# Mutations in an antibody Fv against small nuclear ribonucleoprotein G

The target was small nuclear ribonucleoprotein G: MSKAHPPELKKFMDKKLSMKLNGGRHVQGILRGFDPFMNLVIDECVEMATSGQQNNIGMVVIRGSSIIMLEALQRV

Starting Fv, numbered sequentially along each chain: VH: EVQLVQSGAEVKKPGSSVKVSCKASGYTSTFAVNHWVRQAPGQGLEWIGEILPLNGYTKYNQKFKDRATLTVDKSTSTAYMELSSLRSEDTAVYYCARGDVSYSPLAMAVWGQGTLVTVSS VL: DIQMTQSPSSVSASVGDRVTITCKASQSISNNLAWYQQKPGKSPKLLIYKGNNLQSGVPSRFSDSGSGTDFTLTISSLQPEDFATYFCQQYARSTVTFGGGTKVEIK

This is the structural model for those sequences.
């Protein structure tokens, strides 16, 4: 899986992303928008439990400061 | 503190189009999703679609995707819903509604007053 | 699409009664459900969002219970201003759907 730096977010529009967040949380979803501070609008967001269970959480705003790692699940 | 004010009632003929406006007053976030929902007389609520003011991203109920167009003018904080090829069954009150990022963008925390669109020959 | 089945379609009740309204989702929506109150001639009003979070100004007699697919709105002691139609809404997926509504009428 390739990693991308925050300034390259335009390439990831409408692509499915995997994100590791503060507190050990892992989410996946489709990038629908962002601002210069890396606040993201993520659609069809799913939280990945350590058990393998997937919890649908819908559309969310992810604060840029809570993102530890971000990678595309699709080639950009 | 956010208020949504919609344009006035419209009477339209079958086959025509209508464009309803929804102006937001007070502070609004471009991350807060604008929704459009309609309610035919005596019926329930039917979601038409949504638009993200941040970048104009839209989603539509499949039923409406060929006839509805959602737009936003960020400079005036005004959302628009245009519905084309009107039929009598499109007679309804059309609401705009807005999410709040502190809740969920998709829970409709604020609603406009509604716009009655009547389609009759 | 996730279908929301709301029941009953109407209920007759007296002031002071406990009223329950159910919504069932066709697939799990976790706790991504909202409840709305609508009085005749008025816009819907958000009551409850994302589990049992009451919107500002909503009395504590309103509550939600459930998760996954089955949800219940409870009005613990019905007041005169609570006679209205109630709708549930799911927002767990990319599209939004509403339940068919429940009219709460004076008995």
């Amino acid at each position: 899986m390739s990693k991308a730096h925050p300034p390259e977010l335009k390439k990831f529009m409408d692509k499915k992303l995997s994100m590791k967040l503060n507190g050990g949380r892992h989410v996946q979803g489709i990038l629908r928008g962002f601002d210069p501070f890396m606040n993201l609008v993520i659609d069809e967001c799913v939280e990945m439990a350590t058990s393998g269970q997937q919890n649908n959480i819908g559309m969310v705003v992810i604060r840029g400061s809570s993102i530890i790692m971000l990678e595309a699940l699709q080639r950009v | 503190e956010v208020q949504l004010v919609q344009s006035g009632a419209e009477v339209k003929k079958p086959g025509s189009s209508v464009k309803v406006s929804c102006k937001a007053s007070g502070y609004t976030s471009t991350f807060a999703v604008n929704h459009w929902v309609r309610q035919a007389p005596g019926q329930g609520l039917e979601w038409i679609g949504e638009i993200l003011p941040l970048n104009g991203y839209t989603k539509y109920n499949q039923k409406f995707k060929d006839r509805a167009t959602l737009t936003v003018d960020k400079s005036t904080s005004t959302a628009y819903m245009e519905l084309s090829s009107l039929r009598s069954e499109d007679t309804a009150v059309y609401y705009c509604a807005r999410g709040d990022v502190s809740y969920s963008p998709l829970a409709m925390a604020v609603w406009g007053q509604g716009t009655l669109v009547t389609v009759s020959s | 699409d996730i279908q929301m089945t709301q029941s009953p379609s109407s209920v007759s009740a007296s002031v002071g009664d406990r009223v329950t309204i159910t919504c069932k989702a066709s697939q799990s929506i976790s706790n991504n459900l909202a409840w709305y109150q609508q009085k005749p001639g008025k816009s819907p009003k958000l009551l409850i969002y994302k589990g049992n979070n009451l919107q500002s100004g909503v009395p504590s007699r309103f509550s939600d219970s459930g998760s996954g697919t089955d949800f219940t709105l409870t009005i613990s002691s019905l007041q005169p201003e609570d006679f209205a139609t109630y709708f549930c809404q799911q927002y767990a997926r990319s599209t939004v759907t509403f339940g068919g509504g429940t009219k709460v009428e004076i008995k």

None of these antibodies was made or assayed, so every structure and outcome is a prediction.

## Heavy CDR-H1 and CDR-H2

The first mutant changed heavy valine 33, which only grazed target Met59, to leucine. Predicted affinity was essentially unchanged, and the starting design remained the template, the best design so far and the basis for new mutants. Leucine did pack against Met59, but the added contact apparently counted for little.

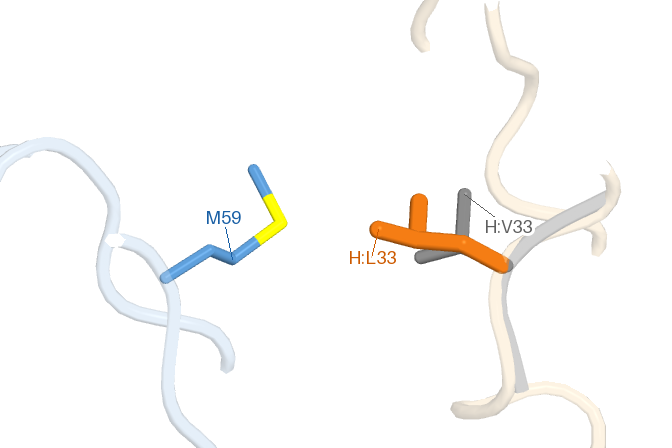
Heavy valine 33 to leucine beside target Met59, with the old side chain in gray, the new one in orange and the target in blue. Only one of the repeated predictions is pictured each time, with dashes for its possible hydrogen bonds; a bond that most other predictions lack is treated as absent in the text.

Heavy leucine 52, which rested against target Val41, was mutated to isoleucine. The result was a poorer predicted binder and was discarded. It could not be placed reliably on the target, so the cause is uncertain, although branching nearer the backbone may have fitted this site badly.

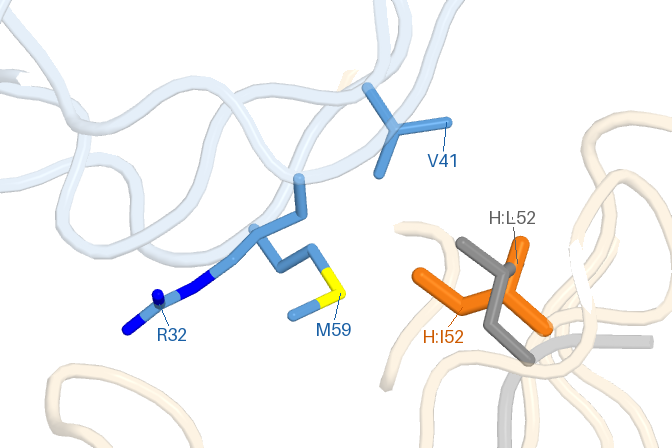
Heavy leucine 52 to isoleucine, with target Arg32, Val41 and Met59.

Mutating heavy tyrosine 57 to glutamine replaced a residue that both lay against target Arg32 and hydrogen-bonded to it. Predicted affinity decreased sharply, and tyrosine was kept. No dependable bound structure emerged. Glutamine can form hydrogen bonds but lacks a broad aromatic face for arginine to lie on, which may explain the loss.

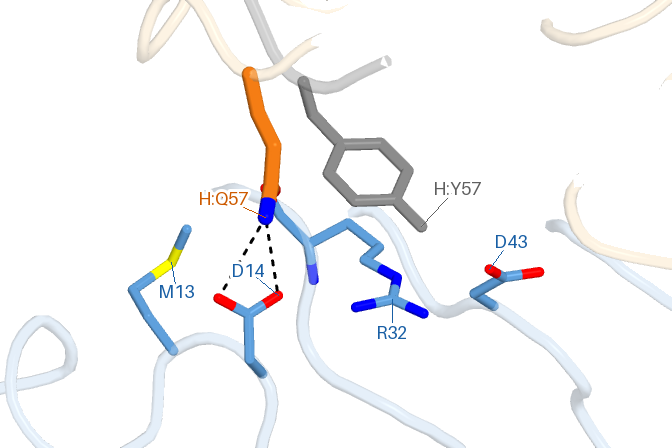
Heavy tyrosine 57 to glutamine, with target Met13, Asp14, Arg32 and Asp43.

## The light-chain loops and heavy position 57

A double mutant combined light serine 28 to histidine with light serine 94 to lysine. Ser28 had no lasting contact with the target, while Ser94 brushed target Asp43 and Glu44. The modelled interaction was about as strong as before, and neither mutation was adopted. Light His28 found no steady partner. Light Lys94 packed against Glu44 without a salt bridge, suggesting that a nearby opposite charge was not enough.

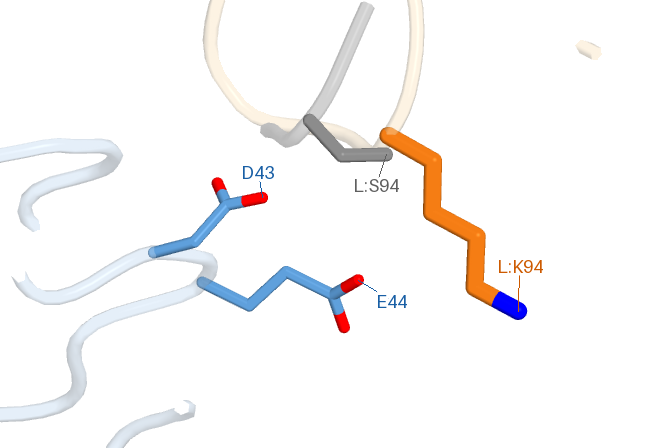
Light serine 94 to lysine, with target Asp43 and Glu44.

Light asparagine 32 to tyrosine was paired with light alanine 92 to leucine. Asn32 had hydrogen-bonded to the backbone of target Asn56, and Ala92 had just reached target Gly58. By the model, this mutant was far less likely to bind, and it was dropped. Its position on the target was uncertain. Either larger side chain could have crowded the target strand, but their effects were not separated.

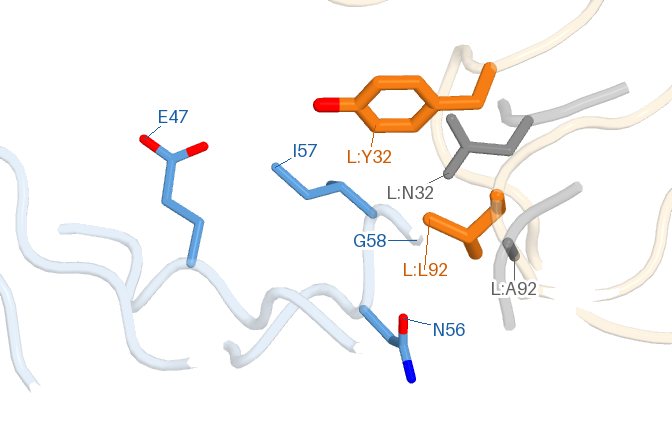
Light asparagine 32 to tyrosine and alanine 92 to leucine, with target Glu47, Asn56, Ile57 and Gly58.

The next mutant carried heavy tyrosine 57 to glutamate and light serine 94 to tyrosine, replacing the ring on target Arg32 and a marginal contact with target Asp43 and Glu44. The modelled interaction became much weaker, so the template stood. No reliable arrangement was found. Glutamate might have paired with Arg32, but loss of the ring plausibly outweighed any attraction, and light Tyr94 may also have contributed.

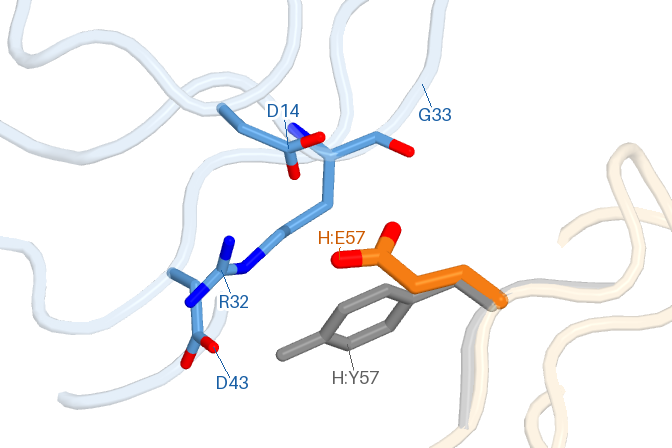
Heavy tyrosine 57 to glutamate, laid onto the template's pose, with target Asp14, Arg32, Gly33 and Asp43.

## The surface around target Met59 and Val61

Heavy valine 33, at the fringe of target Met59, was changed to isoleucine. Predicted affinity held level, and valine stayed. Like leucine, isoleucine packed against Met59, so extra hydrophobic bulk here seemed tolerated but unrewarded.

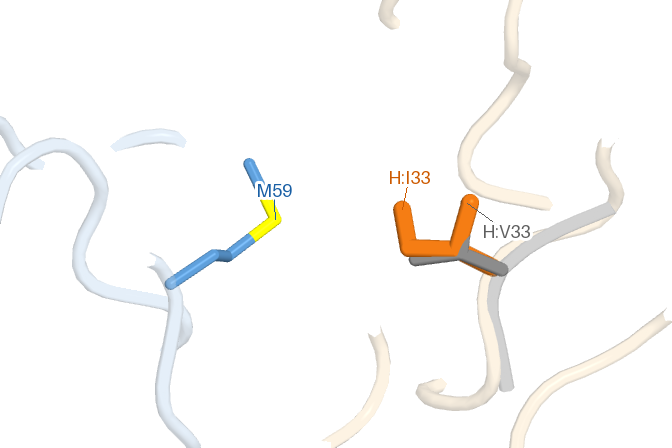
Heavy valine 33 to isoleucine, with target Met59.

In CDR-H3, heavy valine 101 to isoleucine was combined with heavy leucine 106 to arginine. Val101 had skimmed target Val61, and Leu106 had rested on target Met59. Predicted affinity increased, and this mutant became the template. Ile101 now packed against Val61. Arg106 kept the Met59 contact and formed a salt bridge with target Asp43, which lost its bridge to heavy Lys59. Arginine's long stem and charged tip probably suited a methionine beside an aspartate, although the gain could not be assigned to either mutation alone.

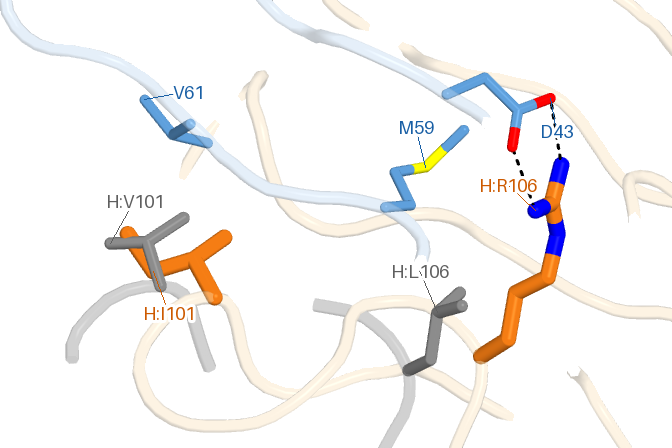
Heavy valine 101 to isoleucine and leucine 106 to arginine, with target Asp43, Met59 and Val61.

## The flanks at target Arg32 and Asn56

Heavy tyrosine 57 to glutamate was then coupled with light asparagine 32 to tyrosine. In this template Tyr57 still held target Arg32, whereas Asn32 only grazed target Asn56, Ile57 and Gly58. The mutant was a far poorer predicted binder and was set aside. Its contacts could not be determined with confidence. Both mutations had appeared in earlier unfavorable pairs, and either could have been responsible.

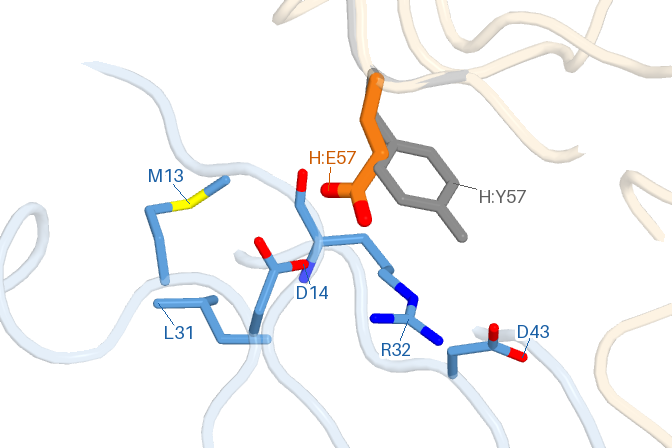
Heavy tyrosine 57 to glutamate, laid onto the template's pose, with target Met13, Asp14, Leu31, Arg32 and Asp43.

Light serine 30 to leucine and light serine 94 to histidine altered two faint contacts, the former with target Asn56 and the latter with target Arg32, Asp43 and Glu44. The modelled interaction weakened, and both serines were retained. Light Leu30 packed against target Asn55 and Asn56, while light His94 remained marginal. These contacts did not clearly explain the decline, though leucine may have been a poor match for polar amides.

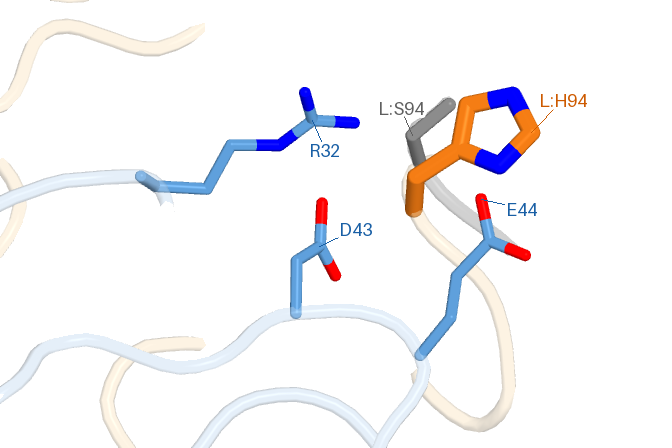
Light serine 94 to histidine, with target Arg32, Asp43 and Glu44.

Heavy tyrosine 57, the partner of target Arg32, was mutated to lysine. Predicted affinity decreased, leaving the template in place. Lys57 formed a salt bridge with target Asp14 instead of engaging Arg32, and heavy Lys59 now lay near that like-charged arginine. The new bridge apparently did not make up for the missing ring.

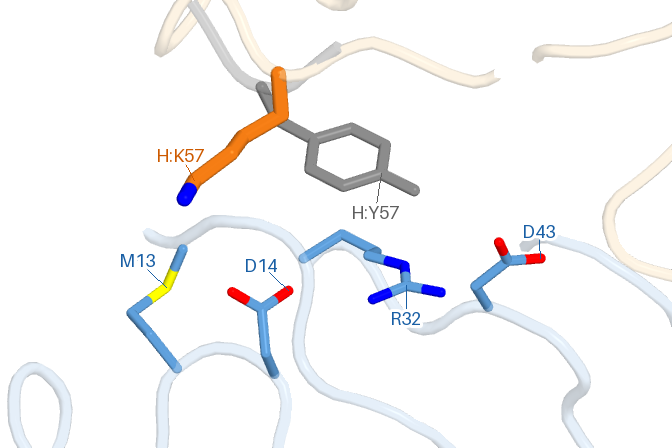
Heavy tyrosine 57 to lysine, with target Met13, Asp14, Arg32 and Asp43.

Heavy tyrosine 57 to phenylalanine removed only the hydroxyl from the side chain that contacted target Arg32. By the model, the mutant was about as likely to bind, and it was not adopted. Phe57 still packed against Arg32, without the hydrogen bond. Heavy Lys59 again approached Arg32, and light Lys50 lost a hydrogen bond to the backbone of target Ile57. Tolerance of these changes suggested that the ring mattered more than the hydroxyl.

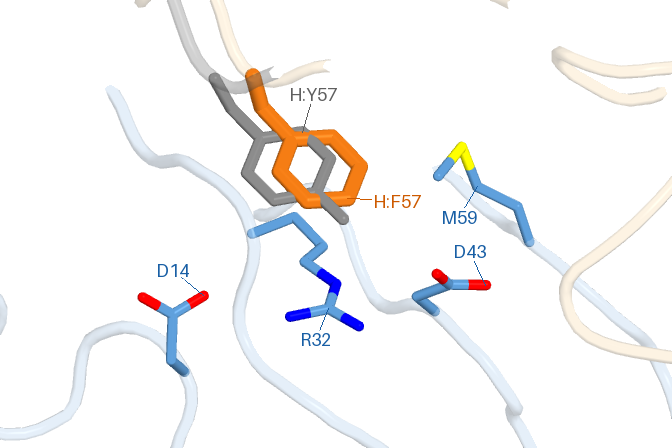
Heavy tyrosine 57 to phenylalanine, with target Asp14, Arg32, Asp43 and Met59.

Heavy leucine 54, which lay across target Gly33 and Phe34, was changed to tryptophan. This gave a poorer predicted binder, and leucine was kept. Trp54 settled against target Val41 instead, with the same shifts at heavy Lys59 and light Lys50 as in the phenylalanine mutant. Because those had been tolerated, the likelier cause was a poor fit of the bulky indole over Gly33 and Phe34.

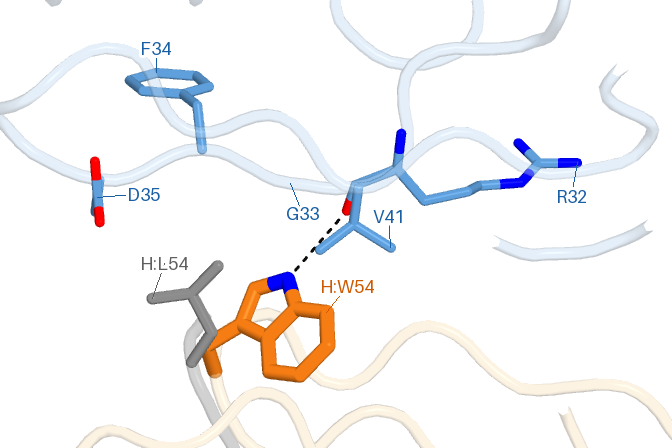
Heavy leucine 54 to tryptophan, with target Arg32, Gly33, Phe34, Asp35 and Val41.

## CDR-H3 and heavy position 57

Heavy proline 105, which packed against target Met59, was mutated to serine. The modelled interaction grew stronger, and the mutation joined Ile101 and Arg106 in the template's heavy chain. Ser105 preserved the packing and added a backbone-to-backbone hydrogen bond with Met59, although light Lys50 lost its bond to target Ile57. Proline has no amide hydrogen and restricts the main chain, so replacing it probably let the loop adapt to the target.

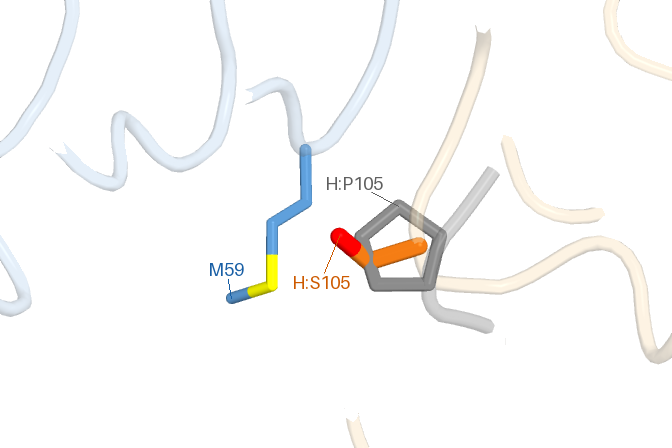
Heavy proline 105 to serine, with target Met59.

Heavy tyrosine 57 to lysine was repeated on this template, where tyrosine still lay against target Arg32 and hydrogen-bonded to it. Predicted affinity decreased steeply, and the mutant was rejected. Lys57 only skimmed target Met13, Asp14 and Arg32, and light Asn32 lost the hydrogen bond it made in this template to the backbone of target Asn56. With no salt bridge this time, there may have been nothing to soften the loss of the ring.

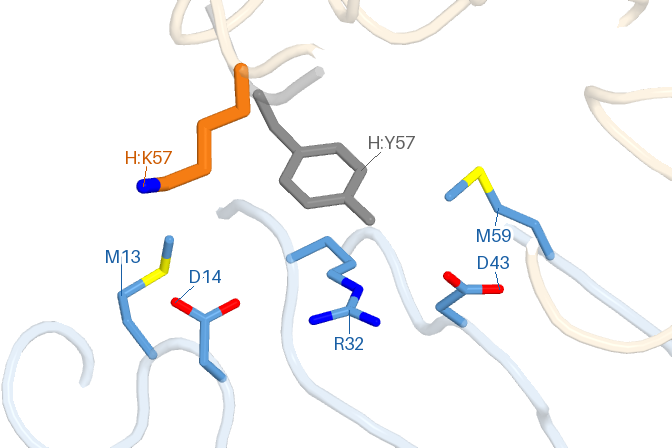
Heavy tyrosine 57 to lysine, with target Met13, Asp14, Arg32, Asp43 and Met59.

Heavy arginine 106, which bridged to target Asp43 and leaned on target Met59, was changed to glycine. The model rated this mutant less likely to bind, so arginine stayed. Gly106 made no persistent contact, and heavy Lys59 regained its bridge to Asp43. That bridge seemed insufficient to replace arginine's combined charge and packing, though glycine may also have loosened the loop.

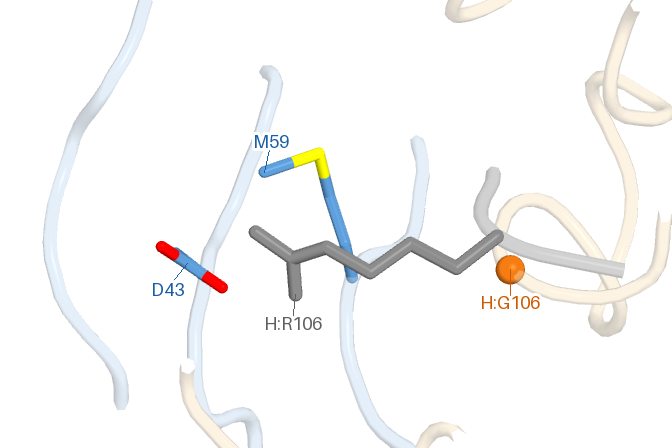
Heavy arginine 106 to glycine, with target Asp43 and Met59.

Heavy serine 102 to glutamate was combined with heavy serine 105 to glycine. Ser102 had no stable target contact, whereas Ser105 packed against target Met59 and bonded to its backbone. The mutant was a better predicted binder and became the template. Glu102 packed against target Val61 and formed a salt bridge with target Arg63, while Gly105 lost the backbone bond and scarcely reached Met59. Heavy Ile101 added contacts with target Met59 and Val60, light Ser94 hydrogen-bonded to target Glu44, and heavy Leu52 no longer packed against target Val41. The new charge pair and a more pliable loop could both have helped, but neither mutation was examined alone.

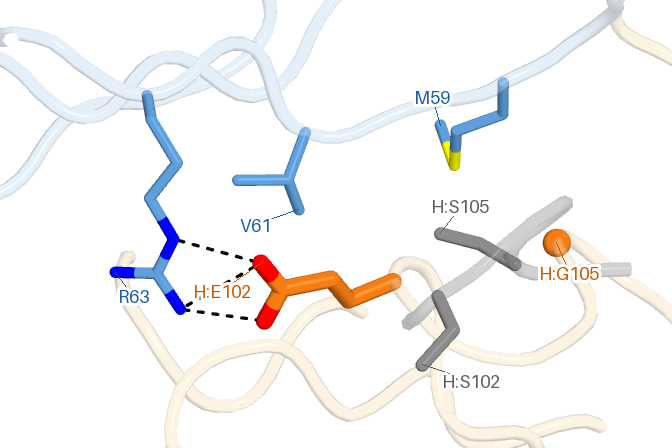
Heavy serine 102 to glutamate and serine 105 to glycine, with target Met59, Val61 and Arg63.

## The whole interface

That mutant was the best overall, carrying heavy Ile101, Glu102, Gly105 and Arg106. It was a far better predicted binder than the starting design, and its interface was modelled with confidence.

Final Fv: VH: EVQLVQSGAEVKKPGSSVKVSCKASGYTSTFAVNHWVRQAPGQGLEWIGEILPLNGYTKYNQKFKDRATLTVDKSTSTAYMELSSLRSEDTAVYYCARGDIEYSGRAMAVWGQGTLVTVSS VL: DIQMTQSPSSVSASVGDRVTITCKASQSISNNLAWYQQKPGKSPKLLIYKGNNLQSGVPSRFSDSGSGTDFTLTISSLQPEDFATYFCQQYARSTVTFGGGTKVEIK

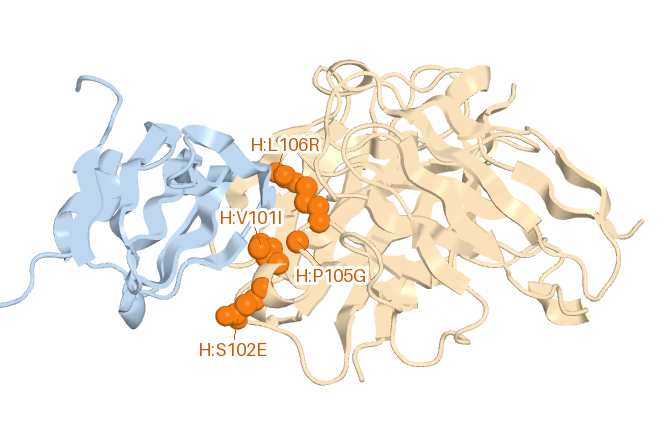
The final complex, with the target in pale blue, the Fv in pale orange and side chains that differ from the start as orange spheres.

The predictions favored a CDR-H3 that covered the target's hydrophobic Met59, Val60 and Val61 and matched the neighboring charges. That meant a hydrophobic residue at heavy 101, an acid at heavy 102 for target Arg63, a small residue in place of proline at heavy 105, and arginine at heavy 106 for target Asp43 and Met59. Support for positions 101 and 102 came only from double mutants.

In CDR-H2, they favored an aromatic ring at heavy 57 against target Arg32, leucine at heavy 54 over target Gly33 and Phe34, and leucine rather than isoleucine at heavy 52. Two residues that were never varied also carried the interface: heavy Phe31 packed against target Asp35, Asn39, Val41 and Val61, and heavy Asn55 bonded to the backbone of target Arg32. The light chain supplied hydrogen bonds, from Ser30, Asn32 and the Ala92 backbone to target Asn56, from Lys50 to target Ile57, and from Ser94 to target Glu44.

The predictions disfavored the non-aromatic replacements at heavy 57, tryptophan at heavy 54 and glycine at heavy 106. Bulky residues at light 30, 32 and 92 also appeared best avoided, although each was tried only alongside another mutation, and enlarging heavy 33 brought no predicted benefit.